Replacements in a minibinder against Snakin-2

The target is Snakin-2, from fabids: MQVNSNQAASYVPGNNIDCGGACHARCSLSSRPRLCKRACGSCCARCKCVPQGTSGNLDTCPCYATLTTRGGRRKCP

The starting binder, a 68-residue miniprotein: QNNFNKEFIKLMVESAEELKKILEKKGKLEKARVASKLIKAAKSLDEEKFYKYFIKLDDAFDEYYGLV

All structures and outcomes here are computed predictions, assessed at the binding interface, and none is measured.

1. Q: The starting binder, which is the current lead, has no reliably modelled placement on the target, so its contacts are unknown. Categorise its replacements Leu11 to Asn (helix 1) and Tyr51 to Leu (helix 3): affinity-enhancing, affinity-reducing or affinity-neutral? A: Predicted to be affinity-reducing. The variant's placement is also uncertain, so contacts cannot explain the loss. The pair is dropped.

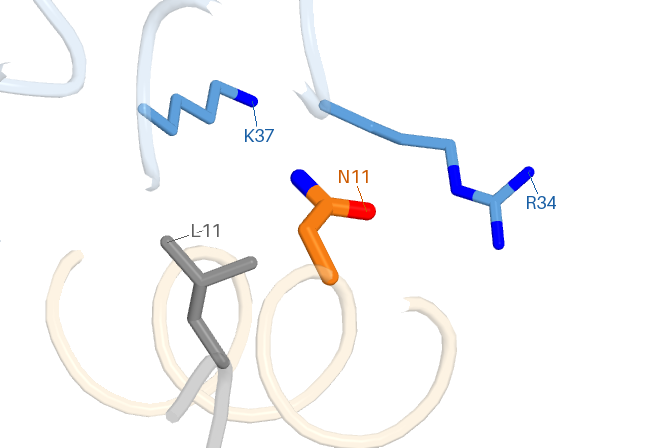
Leu11 to Asn with target Arg34 and Lys37; close-ups show the old side chain gray, the new one orange and target residues blue. The close-ups each come from a single predicted structure, whose polar contacts are dashed; the discussion ignores those that don't recur across predictions.

2. Q: Do binder Ser15 to Thr (helix 1) and Gly66 to Glu (a loop), both without known contacts, improve binding? A: No, they are predicted to be roughly neutral. No dependable interface emerges, and the current lead stands.

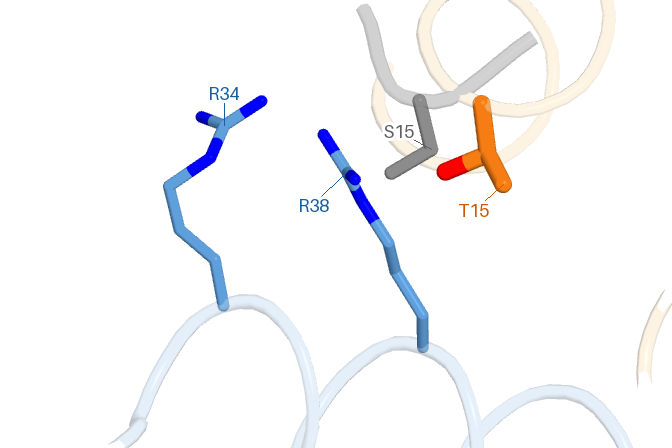
Ser15 to Thr, with target Arg34 and Arg38.

3. Q: Binder Asn2, in the N-terminal loop, has no established partner. Is Asn2 to Phe likely to harm binding? A: No, it is predicted to be about neutral. The added aromatic ring leaves the placement unresolved and is not kept.

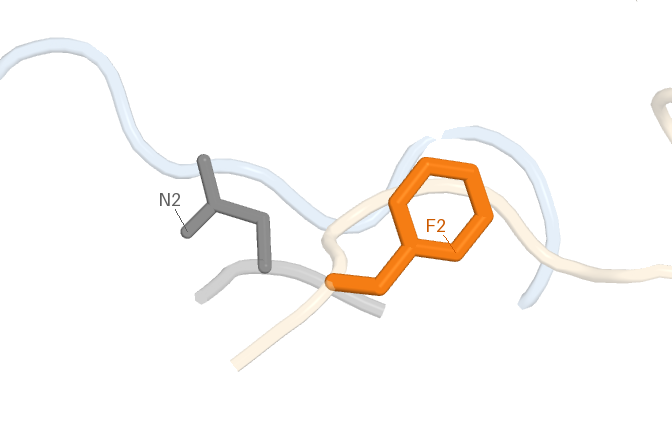
Asn2 to Phe, with the old binder laid onto the new pose and no target residue close enough to draw.

4. Q: Is binding gained or reduced with binder Asp59 to Glu and Tyr65 to Phe, at helix 3 sites whose contacts are unknown? A: Neither; predicted binding is essentially unchanged. These conservative replacements yield no trustworthy interface and are set aside.

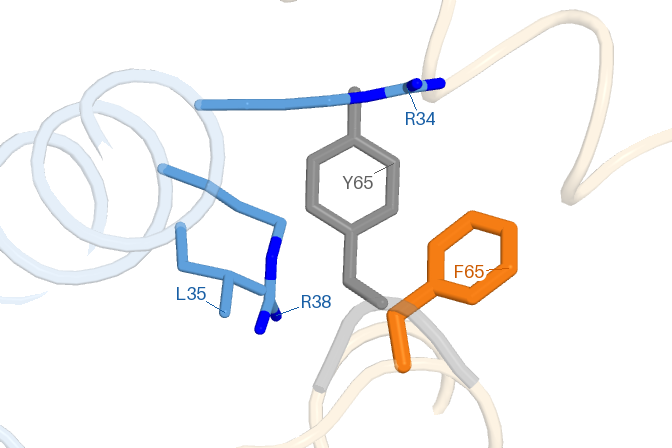
Tyr65 to Phe, with target Arg34, Leu35 and Arg38.

5. Q: In what direction, if any, would binder Asp58 to Glu and Phe61 to Asp, also in helix 3 and without known partners, move binding? A: Downward, by prediction. With the placement still uncertain, no contact accounts for this, and the starting binder remains the current lead.

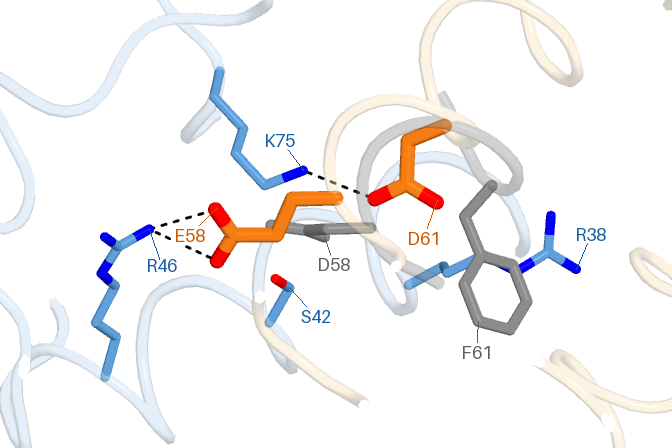
Asp58 to Glu and Phe61 to Asp, with target Arg38, Ser42, Arg46 and Lys75.

6. Q: How would you categorise the effect on affinity of binder Ser15 to Gln (helix 1) and Phe54 to Ile (helix 3), whose contacts are so far undefined? A: Predicted to be affinity-enhancing, and a well-defined complex appears. Gln15 hydrogen-bonds to the backbone of target Arg34 and lies against Arg38, while Ile54 rests on target Ser42. Glutamine's longer reach and a less bulky residue at 54 may both help. This becomes the current lead.

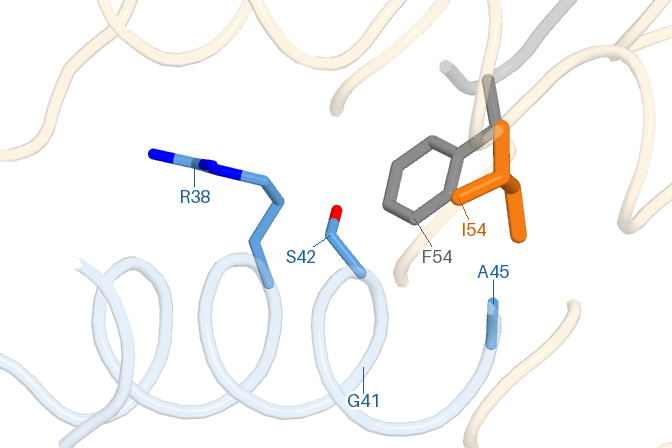
Phe54 to Ile, with target Arg38, Gly41, Ser42 and Ala45.

7. Q: Binder Phe8, in helix 1, covers target Gly20 and Gly41. Does Phe8 to Lys improve binding? A: No, predicted binding is far worse, and the binder loses its defined placement. Glycines leave backbone exposed, which probably suits a flat ring better than a flexible positive chain on this already basic surface. Phe8 stays.

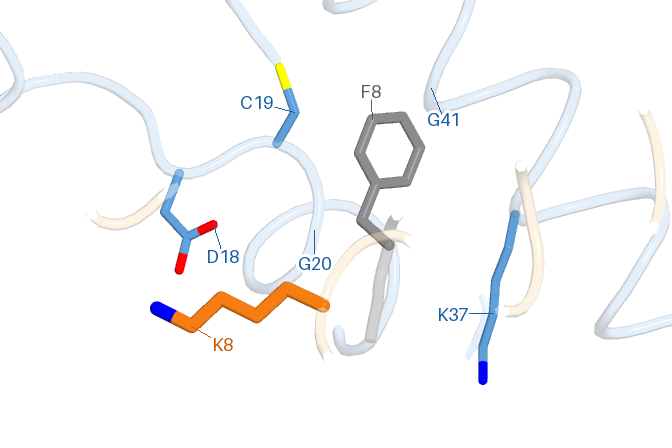
Phe8 to Lys, laid onto the earlier design's pose, with target Gly20, Lys37 and Gly41.

8. Q: Binder Asn3, in the N-terminal loop, makes no lasting contact, and Ile54 touches target Ser42. Are Asn3 to Val and Ile54 to Leu together likely to harm binding? A: Yes, they are predicted to be harmful. Val3 finds no steady partner, Leu54 still meets Ser42, and binder Asp58 stops packing against target Arg46. That loss may matter, but neither replacement can be singled out. The pair is dropped.

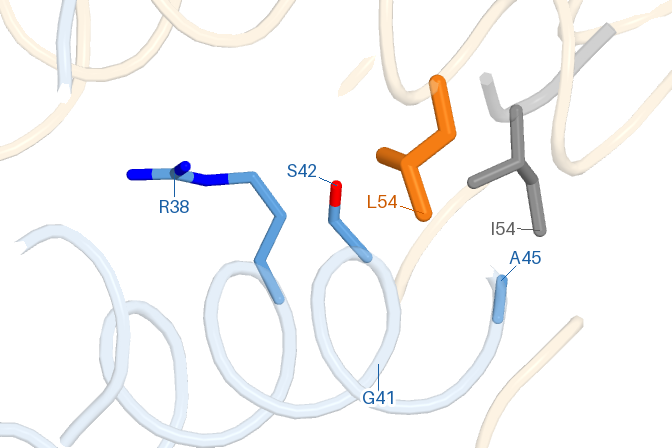
Ile54 to Leu, with target Arg38, Gly41, Ser42 and Ala45.

9. Q: Binder Tyr51, in helix 3, leans on target Ala45. Is binding gained or reduced with Tyr51 to Arg? A: Reduced, by prediction. Arg51 keeps Ala45 and reaches target Lys48, bringing two positive charges together. Repulsion plausibly outweighs a new hydrogen bond from binder Asp58 to target Ser42. Tyr51 stays.

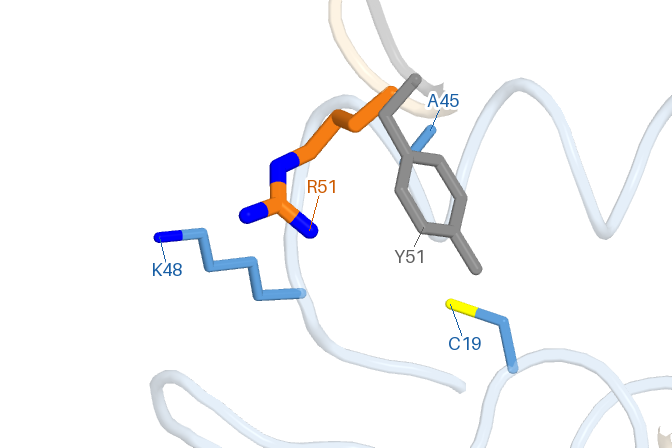
Tyr51 to Arg, with target Cys19, Ala45 and Lys48.

10. Q: Binder Phe61, in helix 3, lies against target Arg38, while Leu67, in the C-terminal loop, has no steady partner. Which way, if any, would Phe61 to Asn and Leu67 to Trp move binding? A: Downward, in the prediction. Asn61 still touches Arg38, and Trp67 meets target Ala39 and hydrogen-bonds to the Lys75 backbone. The binder shifts and gains contacts elsewhere, but its Asp62 loses a salt bridge with target Arg38, its Leu11 leaves Arg34, and its Ile55 leaves Ala45. These losses probably outweigh the gains, and neither replacement is kept.

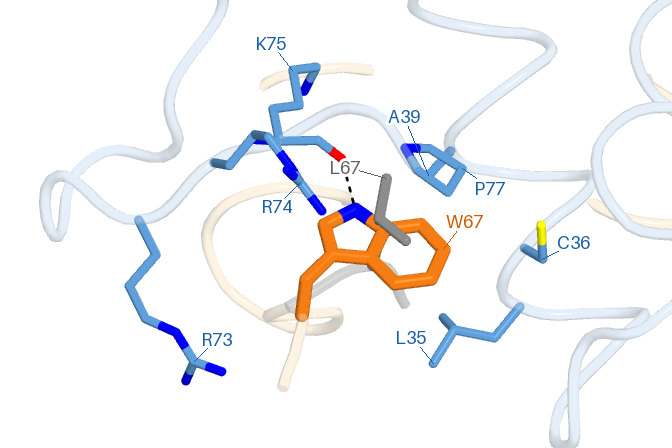
Leu67 to Trp, with the old binder laid onto the new pose, beside target Leu35, Ala39 and Lys75.

11. Q: Binder Glu14 (helix 1) forms a salt bridge with target Arg34, and Glu63 (helix 3) grazes target Arg70. Are Glu14 to Arg and Glu63 to Ser affinity-enhancing, affinity-reducing or affinity-neutral? A: Predicted to be affinity-reducing. Arg14 has no stable contact and Ser63 still only grazes Arg70, although binder Leu67 now reaches target Ala39. The broken salt bridge and lost negative charge are likely causes. The current lead stands.

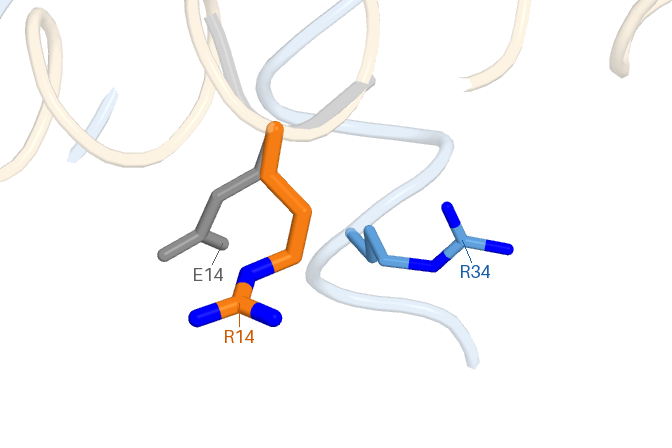
Glu14 to Arg, with target Arg34.

12. Q: In binder helix 3, Ile55 packs against target Ala45 and Arg46, and its backbone hydrogen-bonds to Arg46. Asp58 touches Arg46 and forms salt bridges with it and target Lys75. Do Ile55 to Lys and Asp58 to Arg improve binding? A: No, predicted binding is much worse, and no reliable placement survives. Both replacements bring positive charge to a positive patch, probably turning attraction into repulsion. They are dropped.

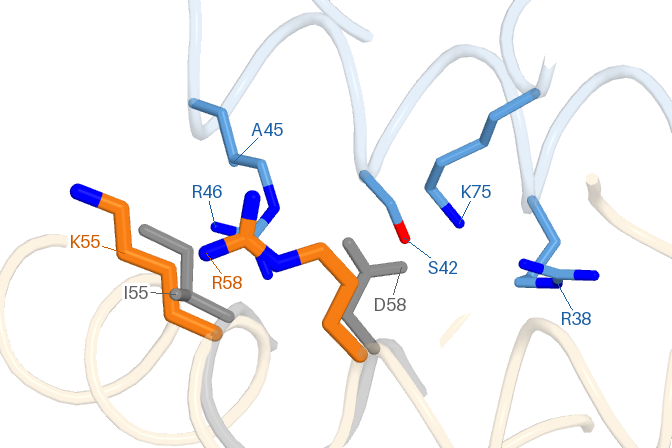
Asp58 to Arg and Ile55 to Lys, laid onto the earlier design's pose, with target Ala45, Arg46 and Lys75.

13. Q: Binder Ile54 rests on target Ser42, and Ala60, also in helix 3, has no steady contact. Are Ile54 to Leu and Ala60 to Glu likely to harm binding? A: No, a large benefit is predicted. Leu54 spans target Arg38 and Ser42, while Glu60 just brushes target Arg70. The binder shifts so that its Asn2 and Asn3 meet target Gly20, with Asn3 forming a backbone-to-backbone hydrogen bond. Meanwhile binder Phe8 leaves target Gly20 and Gly41, and binder Leu11 leaves Lys37. Leu54 was also part of the losing pair in trial 8, so the gain may depend on the added negative charge and new seating. This becomes the current lead.

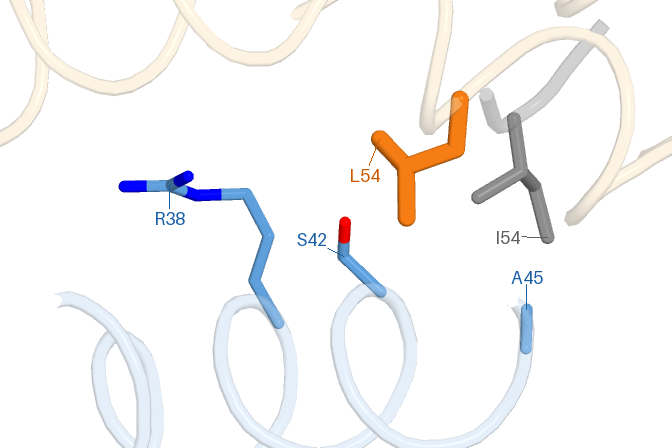
Ile54 to Leu, with target Arg38, Ser42 and Ala45.

14. Q: Binder Met12, in helix 1, lies against target Arg38. Is binding gained or reduced with Met12 to Ile? A: Predicted binding is reduced. Ile12 still touches Arg38, but binder Leu54 no longer does. Flexible methionine may accommodate the packing around this arginine better than branched isoleucine. Met12 stays.

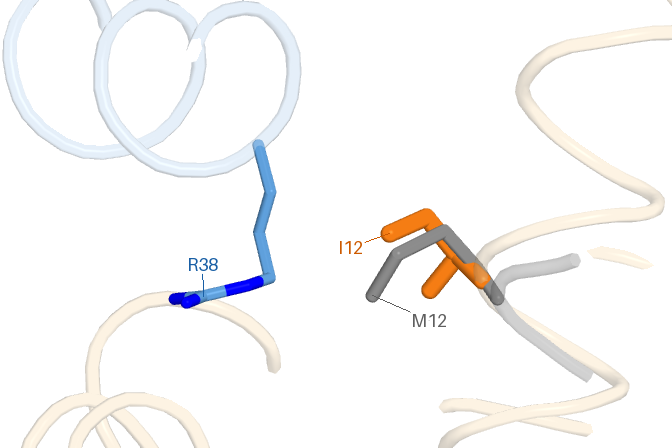
Met12 to Ile, with target Arg38.

15. Q: Binder Asp58 hydrogen-bonds to target Ser42, forms salt bridges with Arg46 and Lys75, and packs against Lys75. Binder Phe61 touches target Arg38. In what direction, if any, would Asp58 to Ser and Phe61 to Leu move binding? A: Downward, by prediction. Ser58 offers only a hydrogen bond to Arg46, while Leu61 still meets Arg38. Binder Tyr51 gains target Cys19, binder Ile55 trades Ser42 for Ala45, and binder Leu54 loses Arg38. The missing salt bridges are a likely cause, though losing the ring may contribute. The pair is dropped.

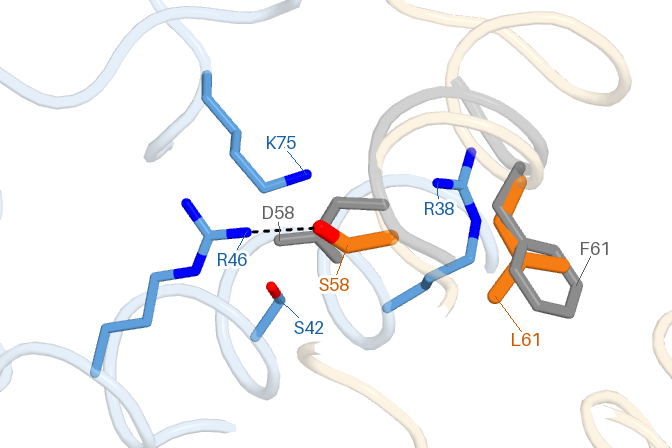
Asp58 to Ser and Phe61 to Leu, with target Arg38, Ser42, Arg46 and Lys75.

16. Q: Binder Asn3 now touches target Gly20, Cys23 and Lys37. Its backbone hydrogen-bonds to that of Gly20, and it also bonds to the Lys37 backbone. How would you categorise the effect of Asn3 to Val on affinity? A: Predicted to be affinity-enhancing. Val3 gives up the bond to Lys37 but keeps the Gly20 bond and all the packing, and adds target His24. A compact nonpolar side chain seems to suit this spot once the loop lies on the target, which it did not in trial 8. The replacement is kept.

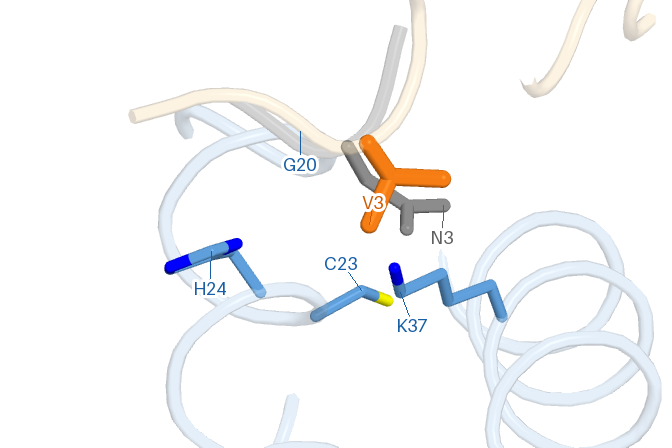
Asn3 to Val, with target Gly20, Cys23, His24 and Lys37.

The best design overall carries Asn3 to Val, Ser15 to Gln, Phe54 to Leu (by way of Ile) and Ala60 to Glu. It has a confidently modelled interface and is predicted to bind far better than the start: QNVFNKEFIKLMVEQAEELKKILEKKGKLEKARVASKLIKAAKSLDEEKFYKYLIKLDDEFDEYYGLV

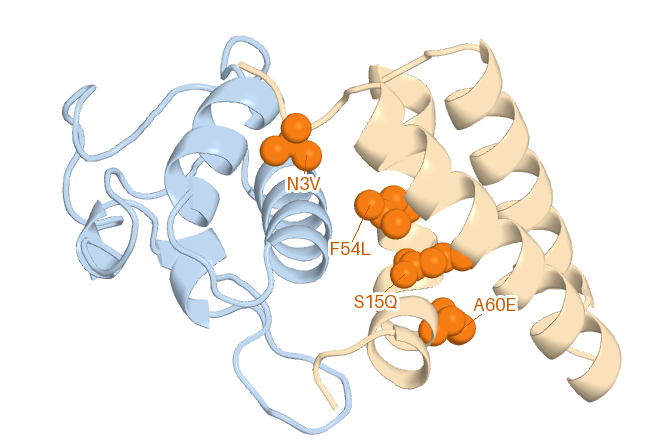
The whole final complex, with the target pale blue, the binder pale orange and side chains that differ from the start as orange spheres.

Against this basic target, the predictions favor acidic residues along binder helix 3. Asp58 pairs with target Arg46 and Lys75, Asp59 with Arg70, and Asp62 with Arg38 and Lys75. They also favor nonpolar and aromatic side chains around target Arg38, supplied by binder Phe8, Met12, Leu54 and Phe61. Binder Tyr51 covers target Gly41 and Ala45, and binder Ile55 covers Ser42 and Arg46. At the edges, binder Val3 fits against target Gly20, Cys23, His24 and Lys37, binder Leu11 meets Arg34, and binder Leu67 meets Leu35, Thr69 and Lys75. Binder Gln15 and Glu60 arrived in successful pairs but hold no firm contact in the final model, so their own value is uncertain.

The predictions argue against positive charge at binder positions 8, 14, 51, 55 and 58, against isoleucine at 12, and against giving up Asp58 or Phe61. Of these, only positions 8, 12 and 51 were changed singly, so the evidence is firmest there.